Engineering an antibody Fv against an XRE family regulator

A lone glutamate projects from a helix at the site considered here, the only acidic side chain on a patch rich in alanine and bordered by basic residues. It belongs to the target, an XRE family transcriptional regulator from Aurantimonadaceae. The binder is an antibody Fv. Every structure and binding outcome below is computed, and none comes from measurement.

Target sequence: MTAADVRQILAAACRTAGSAKAWAAANGCSPSYVAEVLAGTRDPGPKILDGLGVEKVVGYRRVTCPE

Starting design: VH: EVQLVESGGGLVKPGGSLRLSCAASGFTFSDVWMNWVRQAPGKGLEWVGRIQTKAEGAPTDYAAPVKGRFTISRDDSKNTLYLQMNSLKSEDTAVYYCTTGPYLGRDGEYESYWGQGTLVTVSS VL: QSVLTQPPSVSGAPGQRVTISCTGSSSNIGGGLYVYWYQQLPGTAPKLIIYGDNKRPSGVPDRFSASKSGPSASLAITGLQAEDEADYYCQSLDENLGWTPVFGTGTKVTVL

Predicted starting complex, target first:
Amino acid sequence: MTAADVRQILAAACRTAGSAKAWAAANGCSPSYVAEVLAGTRDPGPKILDGLGVEKVVGYRRVTCPE
Amino acid sequence: EVQLVESGGGLVKPGGSLRLSCAASGFTFSDVWMNWVRQAPGKGLEWVGRIQTKAEGAPTDYAAPVKGRFTISRDDSKNTLYLQMNSLKSEDTAVYYCTTGPYLGRDGEYESYWGQGTLVTVSS
Amino acid sequence: QSVLTQPPSVSGAPGQRVTISCTGSSSNIGGGLYVYWYQQLPGTAPKLIIYGDNKRPSGVPDRFSASKSGPSASLAITGLQAEDEADYYCQSLDENLGWTPVFGTGTKVTVL
């Protein structure tokens, strides 16, 4: 699942709630923040992820070969 | 220093086609959504369309007046944004800007970079 | 396509305050979505001067300020200077158009 997938899920959730404002109110964030995420201005943060039931997983990879 | 440089503008007859390029440098082009914005002579700014990152599948959105006639693409290996314009009309005459639009940069500052624009004239 | 309405022009003498209105609808500014402002000097590309309704990027003088109420936003320029003579555009996102940008009609500021 990518940030684009999260944005699509968020857009659908906002449509189901009737608006970005309605979804934001139900999930403890501002309509402005929701809209900026949907417009690519910034990435989805914890309040949006929690409201969608999505978990961000962060990993590490060893860098072994220069290109 | 960030630079966006548009090219490919010129005179074209109605019904013709033109391809604009926007060469980017000084930022990580592959991480940023890109936009085209136009401005008819003596008129205001009008958003034309955008393209998301390649990592996101490069989805595009277009303003109603250009949908179906214009196509935005990107080549991250060349740090270049493109606008293919088909079935051109006199109403498409404008200076075309490429821009990042406003976005939150890695340093926590909002950024918004614009090119100088390239003129497209659609006339008989 | 949606557009945000601005007055065509405003003017002021050096040192005065001018304000520029920007009126949208419930699908953009009226829905609580952020307003951005751009300054376009003659013959140049637009420059972002306000983001997040009322915040200034680094390097923008504090005589530029902005506010938002309901479906309307306002840019204020205090201590008006000759170099402020330019076109000014507001911009928001429109929810009904898939959270895509919509620009204002533009306002020419003339310094008398």

Binder residues carry the prefix HC (heavy chain) or LC (light chain), and residues without a prefix belong to the target. Numbering runs sequentially along each chain and follows no antibody scheme.

In the starting model, the target glutamate, E36, accepts hydrogen bonds from HC Y110 and LC Y36. The light chain covers the helical stretch from P31 to A39 and reaches across to S19 and A20. The heavy chain meets A4 and R7 on the first helix, along with the loop from G40 to R42. Each round makes one or more swaps in the working design, the best so far, and is judged against it.

1. Once LC L33S is made, the predicted interaction with the target is strengthened. The leucine, in CDR-L1, rests against P31 and A35, whereas the serine only grazes S32 and A35. LC W99 also loses its contacts with A11 and C14. Since packing is lost, the contacts do not explain the gain. The swap enters the working design.

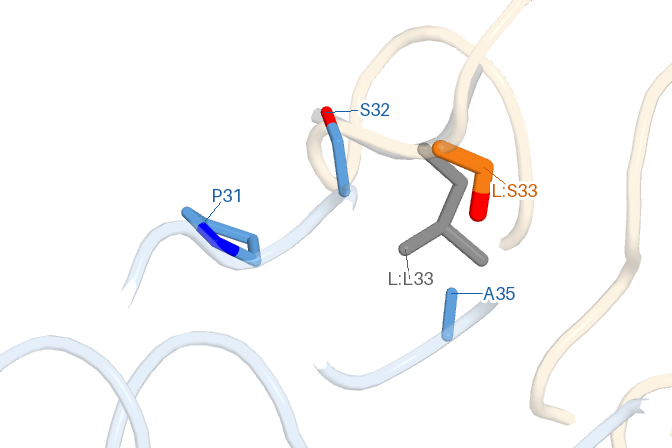
LC L33S beside target P31, S32 and A35, with the old side chain in gray, the new one in orange and target residues in blue. Only one of the repeated predictions is pictured each time, with dashes for its possible hydrogen bonds; some don't hold up in repeat predictions, and the text doesn't count them.

2. Under LC E95L, modelled binding is far worse. The glutamate, in CDR-L3, lies against S19 and A20 and forms a hydrogen bond to the A20 backbone. With leucine, the binder can no longer be placed reliably on the target. A hydrocarbon side chain cannot accept a hydrogen bond, so the loss of a polar anchor is a plausible cause. LC E95 stays.

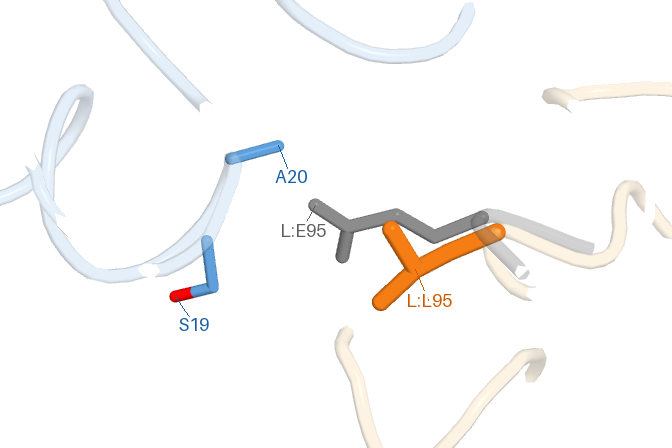
LC E95L superimposed on the earlier design's pose, with target S19 and A20.

3. With HC L104I/LC Y34S, the binder is predicted to hold more tightly than the working design. In CDR-H3, isoleucine does what leucine did, pairing its backbone with that of T41 and leaning on R42. In CDR-L1, the tyrosine lies over S32 and E36, while the serine keeps contact with E36 and adds a hydrogen bond to it. LC D53 and LC K68 also gain hydrogen bonds to S32. The new polar contacts suggest a benefit from the light-chain swap, but neither swap is tested alone. Both are carried forward.

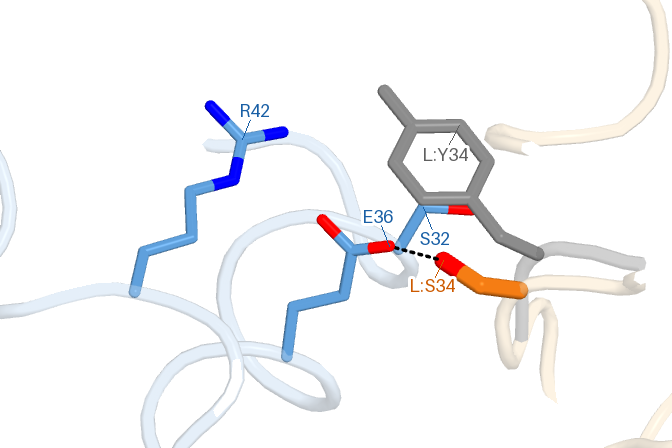
LC Y34S with target S32, E36 and R42.

4. LC S33Y is computed to stabilize the complex. Where serine hardly reaches the target, tyrosine spreads across A20, K21, P31 and A35 and forms a hydrogen bond to the K21 backbone. Nearby, LC S34 gains hydrogen bonding with S32, and LC L93 comes against E36. The ring probably succeeds by bridging two helical segments, covering nonpolar surface while giving its hydroxyl a partner. The working design takes the tyrosine.

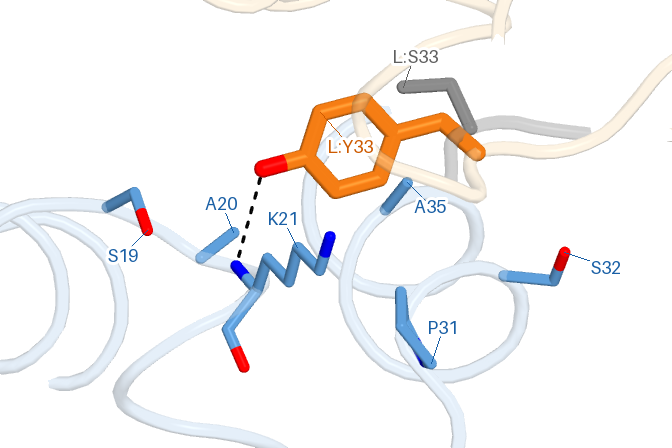
LC S33Y among target S19, A20, K21, P31, S32 and A35.

5. The HC E56D variant behaves in the model as a binder roughly equivalent to the working design. The glutamate, in CDR-H2, touches A4 and forms a salt bridge with R7. Aspartate, shorter by one methylene, keeps the A4 contact but loses the bridge. That ion pair apparently adds little, as is common when water competes for the charges. The swap is not adopted in this round.

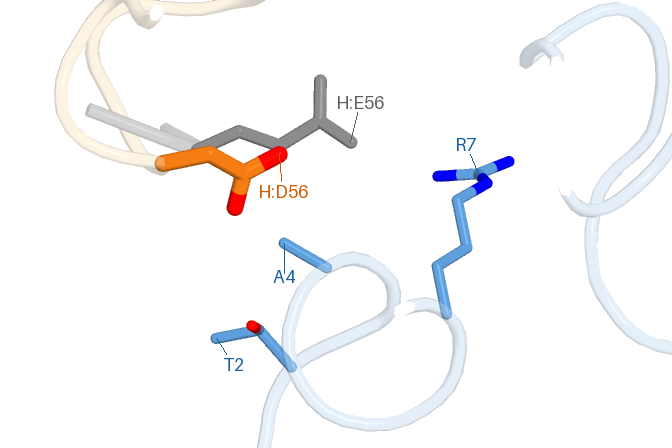
HC E56D with target T2, A4 and R7.

6. HC R50Y/HC Y103L is expected to disfavor complex formation strongly. Beforehand, HC R50 in CDR-H2 only brushes A39, and HC Y103 in CDR-H3 only brushes T41. Afterward, no dependable binding arrangement emerges. Such faint contacts do not account for so large a loss. Either residue might help shape the binding loops, but their effects cannot be separated here. Both swaps are discarded.

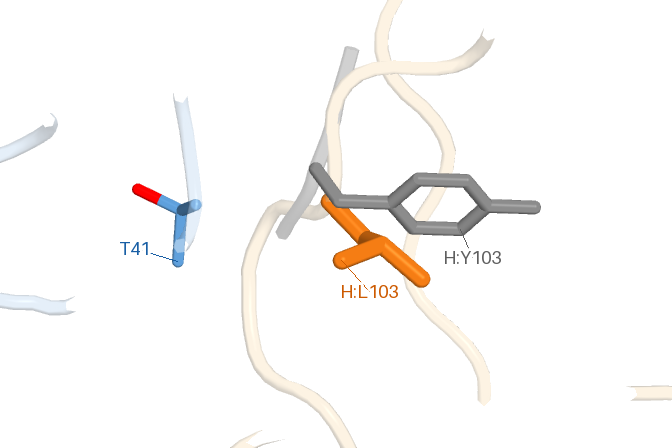
HC Y103L beside target T41.

7. Once LC E95I is made, the predicted interaction is severely undermined. The glutamate touches S19 and bonds to the A20 backbone, and with isoleucine the binder's placement becomes uncertain. Isoleucine branches differently from the leucine of round 2 but fares as poorly, which points to the missing carboxylate as their shared defect. The working design is unchanged.

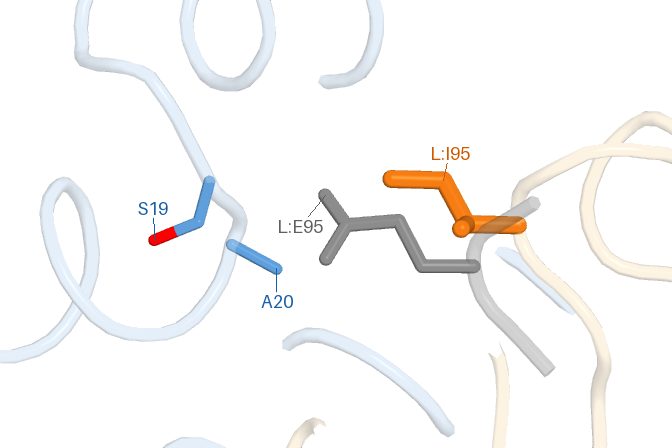
LC E95I with target S19 and A20.

8. Under HC Y110W/LC E95K, computed binding is much worse. HC Y110, in CDR-H3, sits against E36 and T41 and donates a hydrogen bond to E36. Tryptophan is bulkier and lacks the hydroxyl. Lysine, meanwhile, puts a positive hydrogen-bond donor where a negative acceptor met the A20 backbone. The variant yields no trustworthy model of the complex. Earlier rounds make the light-chain swap suspect, so the cost of the tryptophan remains unknown. Neither is kept.

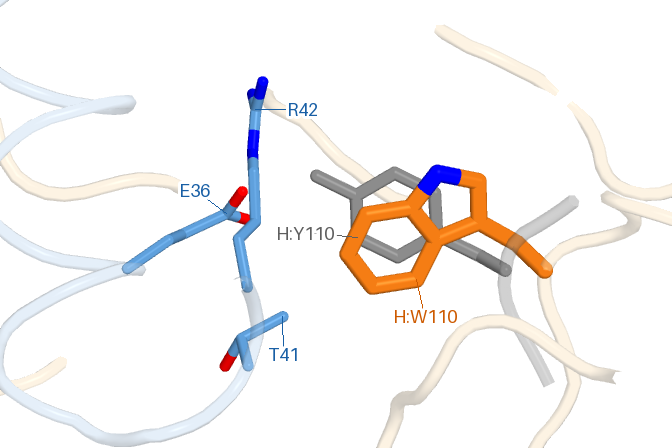
HC Y110W superimposed on the earlier design's pose, with target E36, T41 and R42.

9. With LC Y33H, the binder is predicted to hold far more loosely. Histidine retains the contact with A35 but gives up A20, K21 and P31, including the bond to the K21 backbone. LC W99 also loses contact with A39. The smaller, more polar ring seems unable to span the surface that tyrosine covers, so aromatic character alone is probably insufficient. LC Y33 remains.

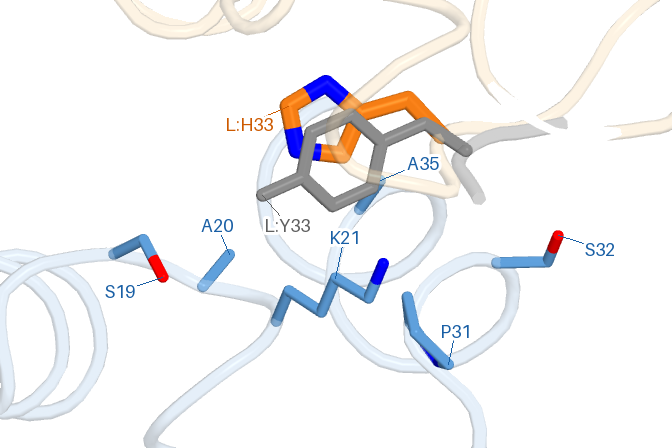
LC Y33H among target S19, A20, K21, P31, S32 and A35.

10. HC E56D/HC Y103K/LC S34T stabilizes the modelled complex. The aspartate again keeps A4 and loses the salt bridge to R7. The lysine replaces a marginal contact with packing against T41 and a hydrogen bond to the G40 backbone, a role suited to a long, flexible donor. The threonine keeps the bond to E36 and the bond from its own backbone to S32, and now packs against S32. Bonds to the S32 backbone from this position and from LC G32 disappear. Because HC E56D alone is neutral, the other swaps are likelier sources of the gain, though neither is isolated. All three join the working design.

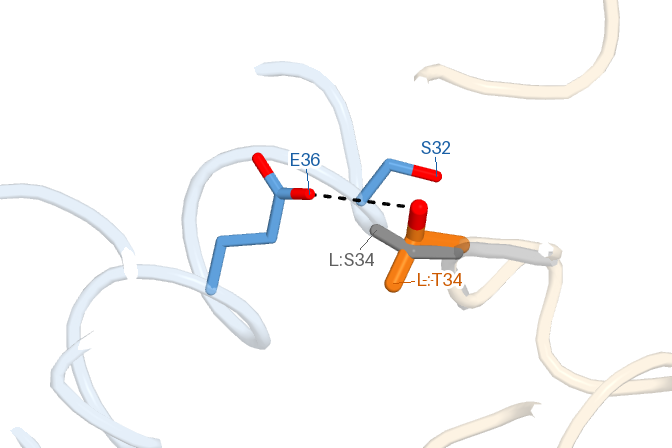
LC S34T with target S32 and E36.

11. The HC W33F/LC T34Y/LC W99Y variant behaves in the prediction as a badly compromised binder. In CDR-H1, phenylalanine preserves the tryptophan's contacts with R7, A39 and G40. LC Y34 still meets S32 and E36 but lacks the hydrogen bond to E36. In CDR-L3, LC Y99 keeps A20 and L38 and bonds to the A20 backbone, yet loses A35 and A39. Elsewhere, LC E95 loses its own bond to A20 and LC Y33 lets go of K21, while HC D56 gains a salt bridge to R7. The disrupted light-chain contacts may explain the result, but no single swap can be blamed. All are set aside.

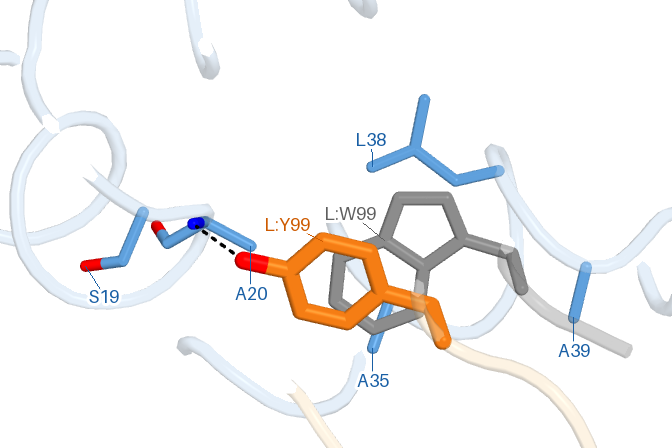
LC W99Y with target S19, A20, A35, L38 and A39.

12. LC T34A is expected to leave complex formation essentially unaffected. Alanine loses the hydrogen bond to E36 and the packing against S32, but still touches E36 and bonds to S32 through its backbone. LC G32 regains its backbone pairing with S32. The threonine hydroxyl thus appears dispensable, perhaps because the restored pairing compensates or because E36 has other donors. The working design keeps threonine.

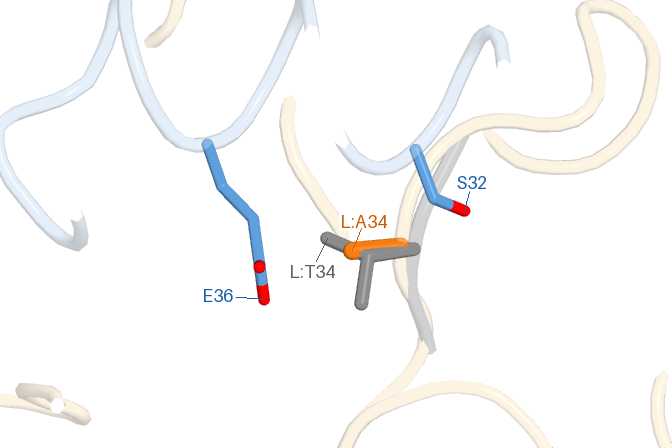
LC T34A with target S32 and E36.

13. Once LC T34K is made, the computed interaction is greatly weakened. Threonine fits closely against S32 and E36, whereas the lysine variant has no well-defined position on the target. A positive charge might seem a natural partner for E36, but a salt bridge needs suitable geometry. Size alone is an incomplete explanation, since tyrosine is accommodated here in the starting design. The difficulty may lie in placing a long, charged side chain within the interface. The swap is rejected.

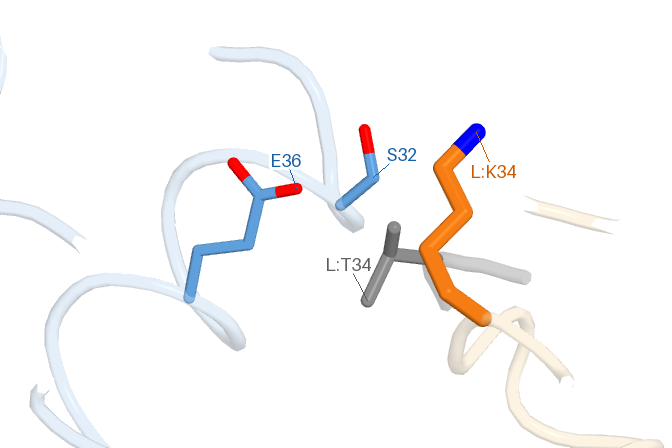
LC T34K with target S32 and E36.

14. Under HC K103L/LC E95W, predicted binding is far worse. Leucine cannot reproduce the lysine's bond to the G40 backbone and only skims G40 and T41. Tryptophan makes no consistent contact with the target, forfeiting the glutamate's hold on S19 and A20. Each swap removes a hydrogen bond to the target backbone, and either or both could be responsible. Neither is carried forward.

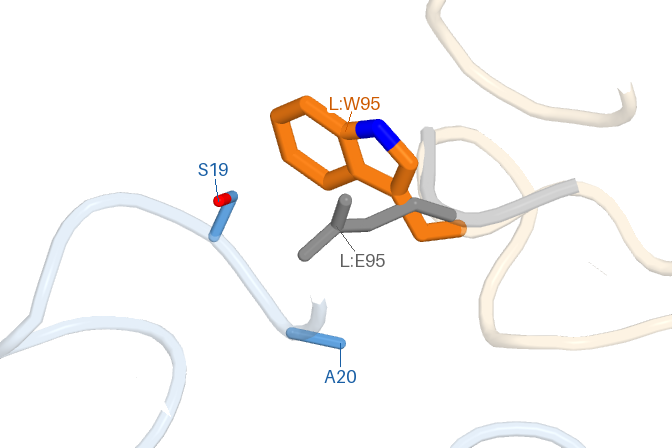
LC E95W with target S19 and A20.

15. With HC W33L/LC G31Q/LC L93I, the binder is predicted to be much looser than the working design. Before the swaps, HC W33 covers R7, A39 and G40, LC G31 in CDR-L1 lies just within reach of K21 and P31, and LC L93 in CDR-L3 rests on A35, E36 and A39. Afterward, the complex is too uncertain for contacts to be assigned. Losing a broad ring, restricting a flexible glycine position and moving a side-chain branch could each disturb the fit. None of the swaps is retained.

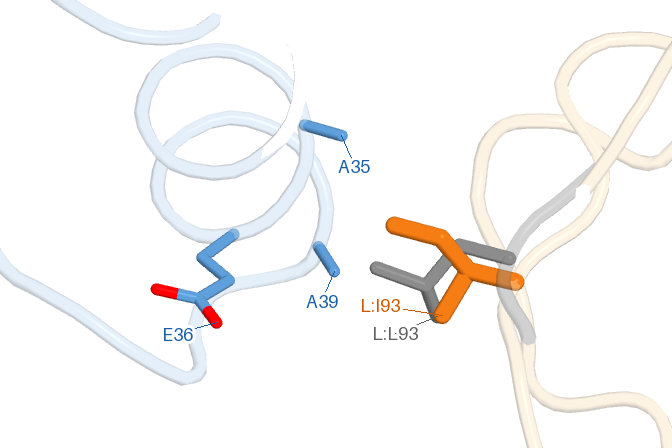
LC L93I with target A35, E36 and A39.

The best design overall is the one reached in round 10, and it is predicted to bind far better than the start. It differs from the starting design by HC E56D/HC Y103K/HC L104I/LC L33Y/LC Y34T.

Final design: VH: EVQLVESGGGLVKPGGSLRLSCAASGFTFSDVWMNWVRQAPGKGLEWVGRIQTKADGAPTDYAAPVKGRFTISRDDSKNTLYLQMNSLKSEDTAVYYCTTGPKIGRDGEYESYWGQGTLVTVSS VL: QSVLTQPPSVSGAPGQRVTISCTGSSSNIGGGYTVYWYQQLPGTAPKLIIYGDNKRPSGVPDRFSASKSGPSASLAITGLQAEDEADYYCQSLDENLGWTPVFGTGTKVTVL

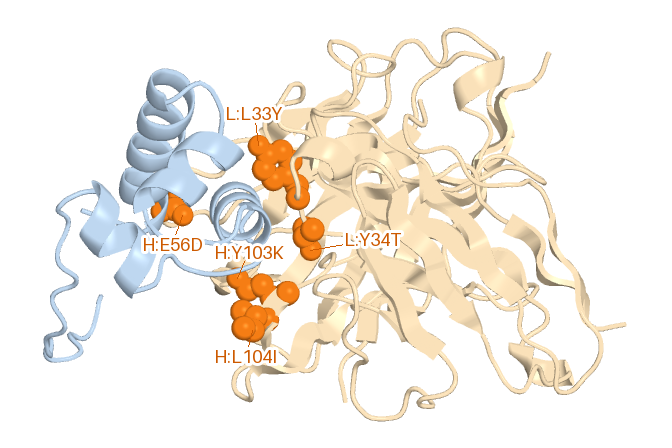
The whole final complex, with the target in pale blue, the binder in pale orange and side chains that differ from the start as orange spheres.

Against this target, the predictions favor a binder that covers the alanine-rich helical surface and offers hydrogen bonds to the backbone around it. The clearest preferences are for tyrosine at LC 33, spanning the K21 and P31 segments, and glutamate at LC 95, anchored at A20. At LC 34 they favor a small, uncharged residue, with alanine doing about as well as threonine. HC Y110 and LC Y36 supply hydrogen bonds to E36, while HC W33, LC L93 and LC W99 provide nonpolar packing around A39, although none of these is tested singly. Along the G40 to R42 loop, the favored design uses the donor of HC K103 and the backbone and aliphatic side chain of HC I104, both introduced alongside other swaps. Either acidic residue serves at HC 56.

The predictions argue against hydrophobic replacements at LC 95, histidine at LC 33 and lysine at LC 34. With less certainty, because the evidence comes from combined swaps, they also discourage disturbing HC W33, HC R50, HC K103, HC Y110, LC G31, LC L93 and LC W99.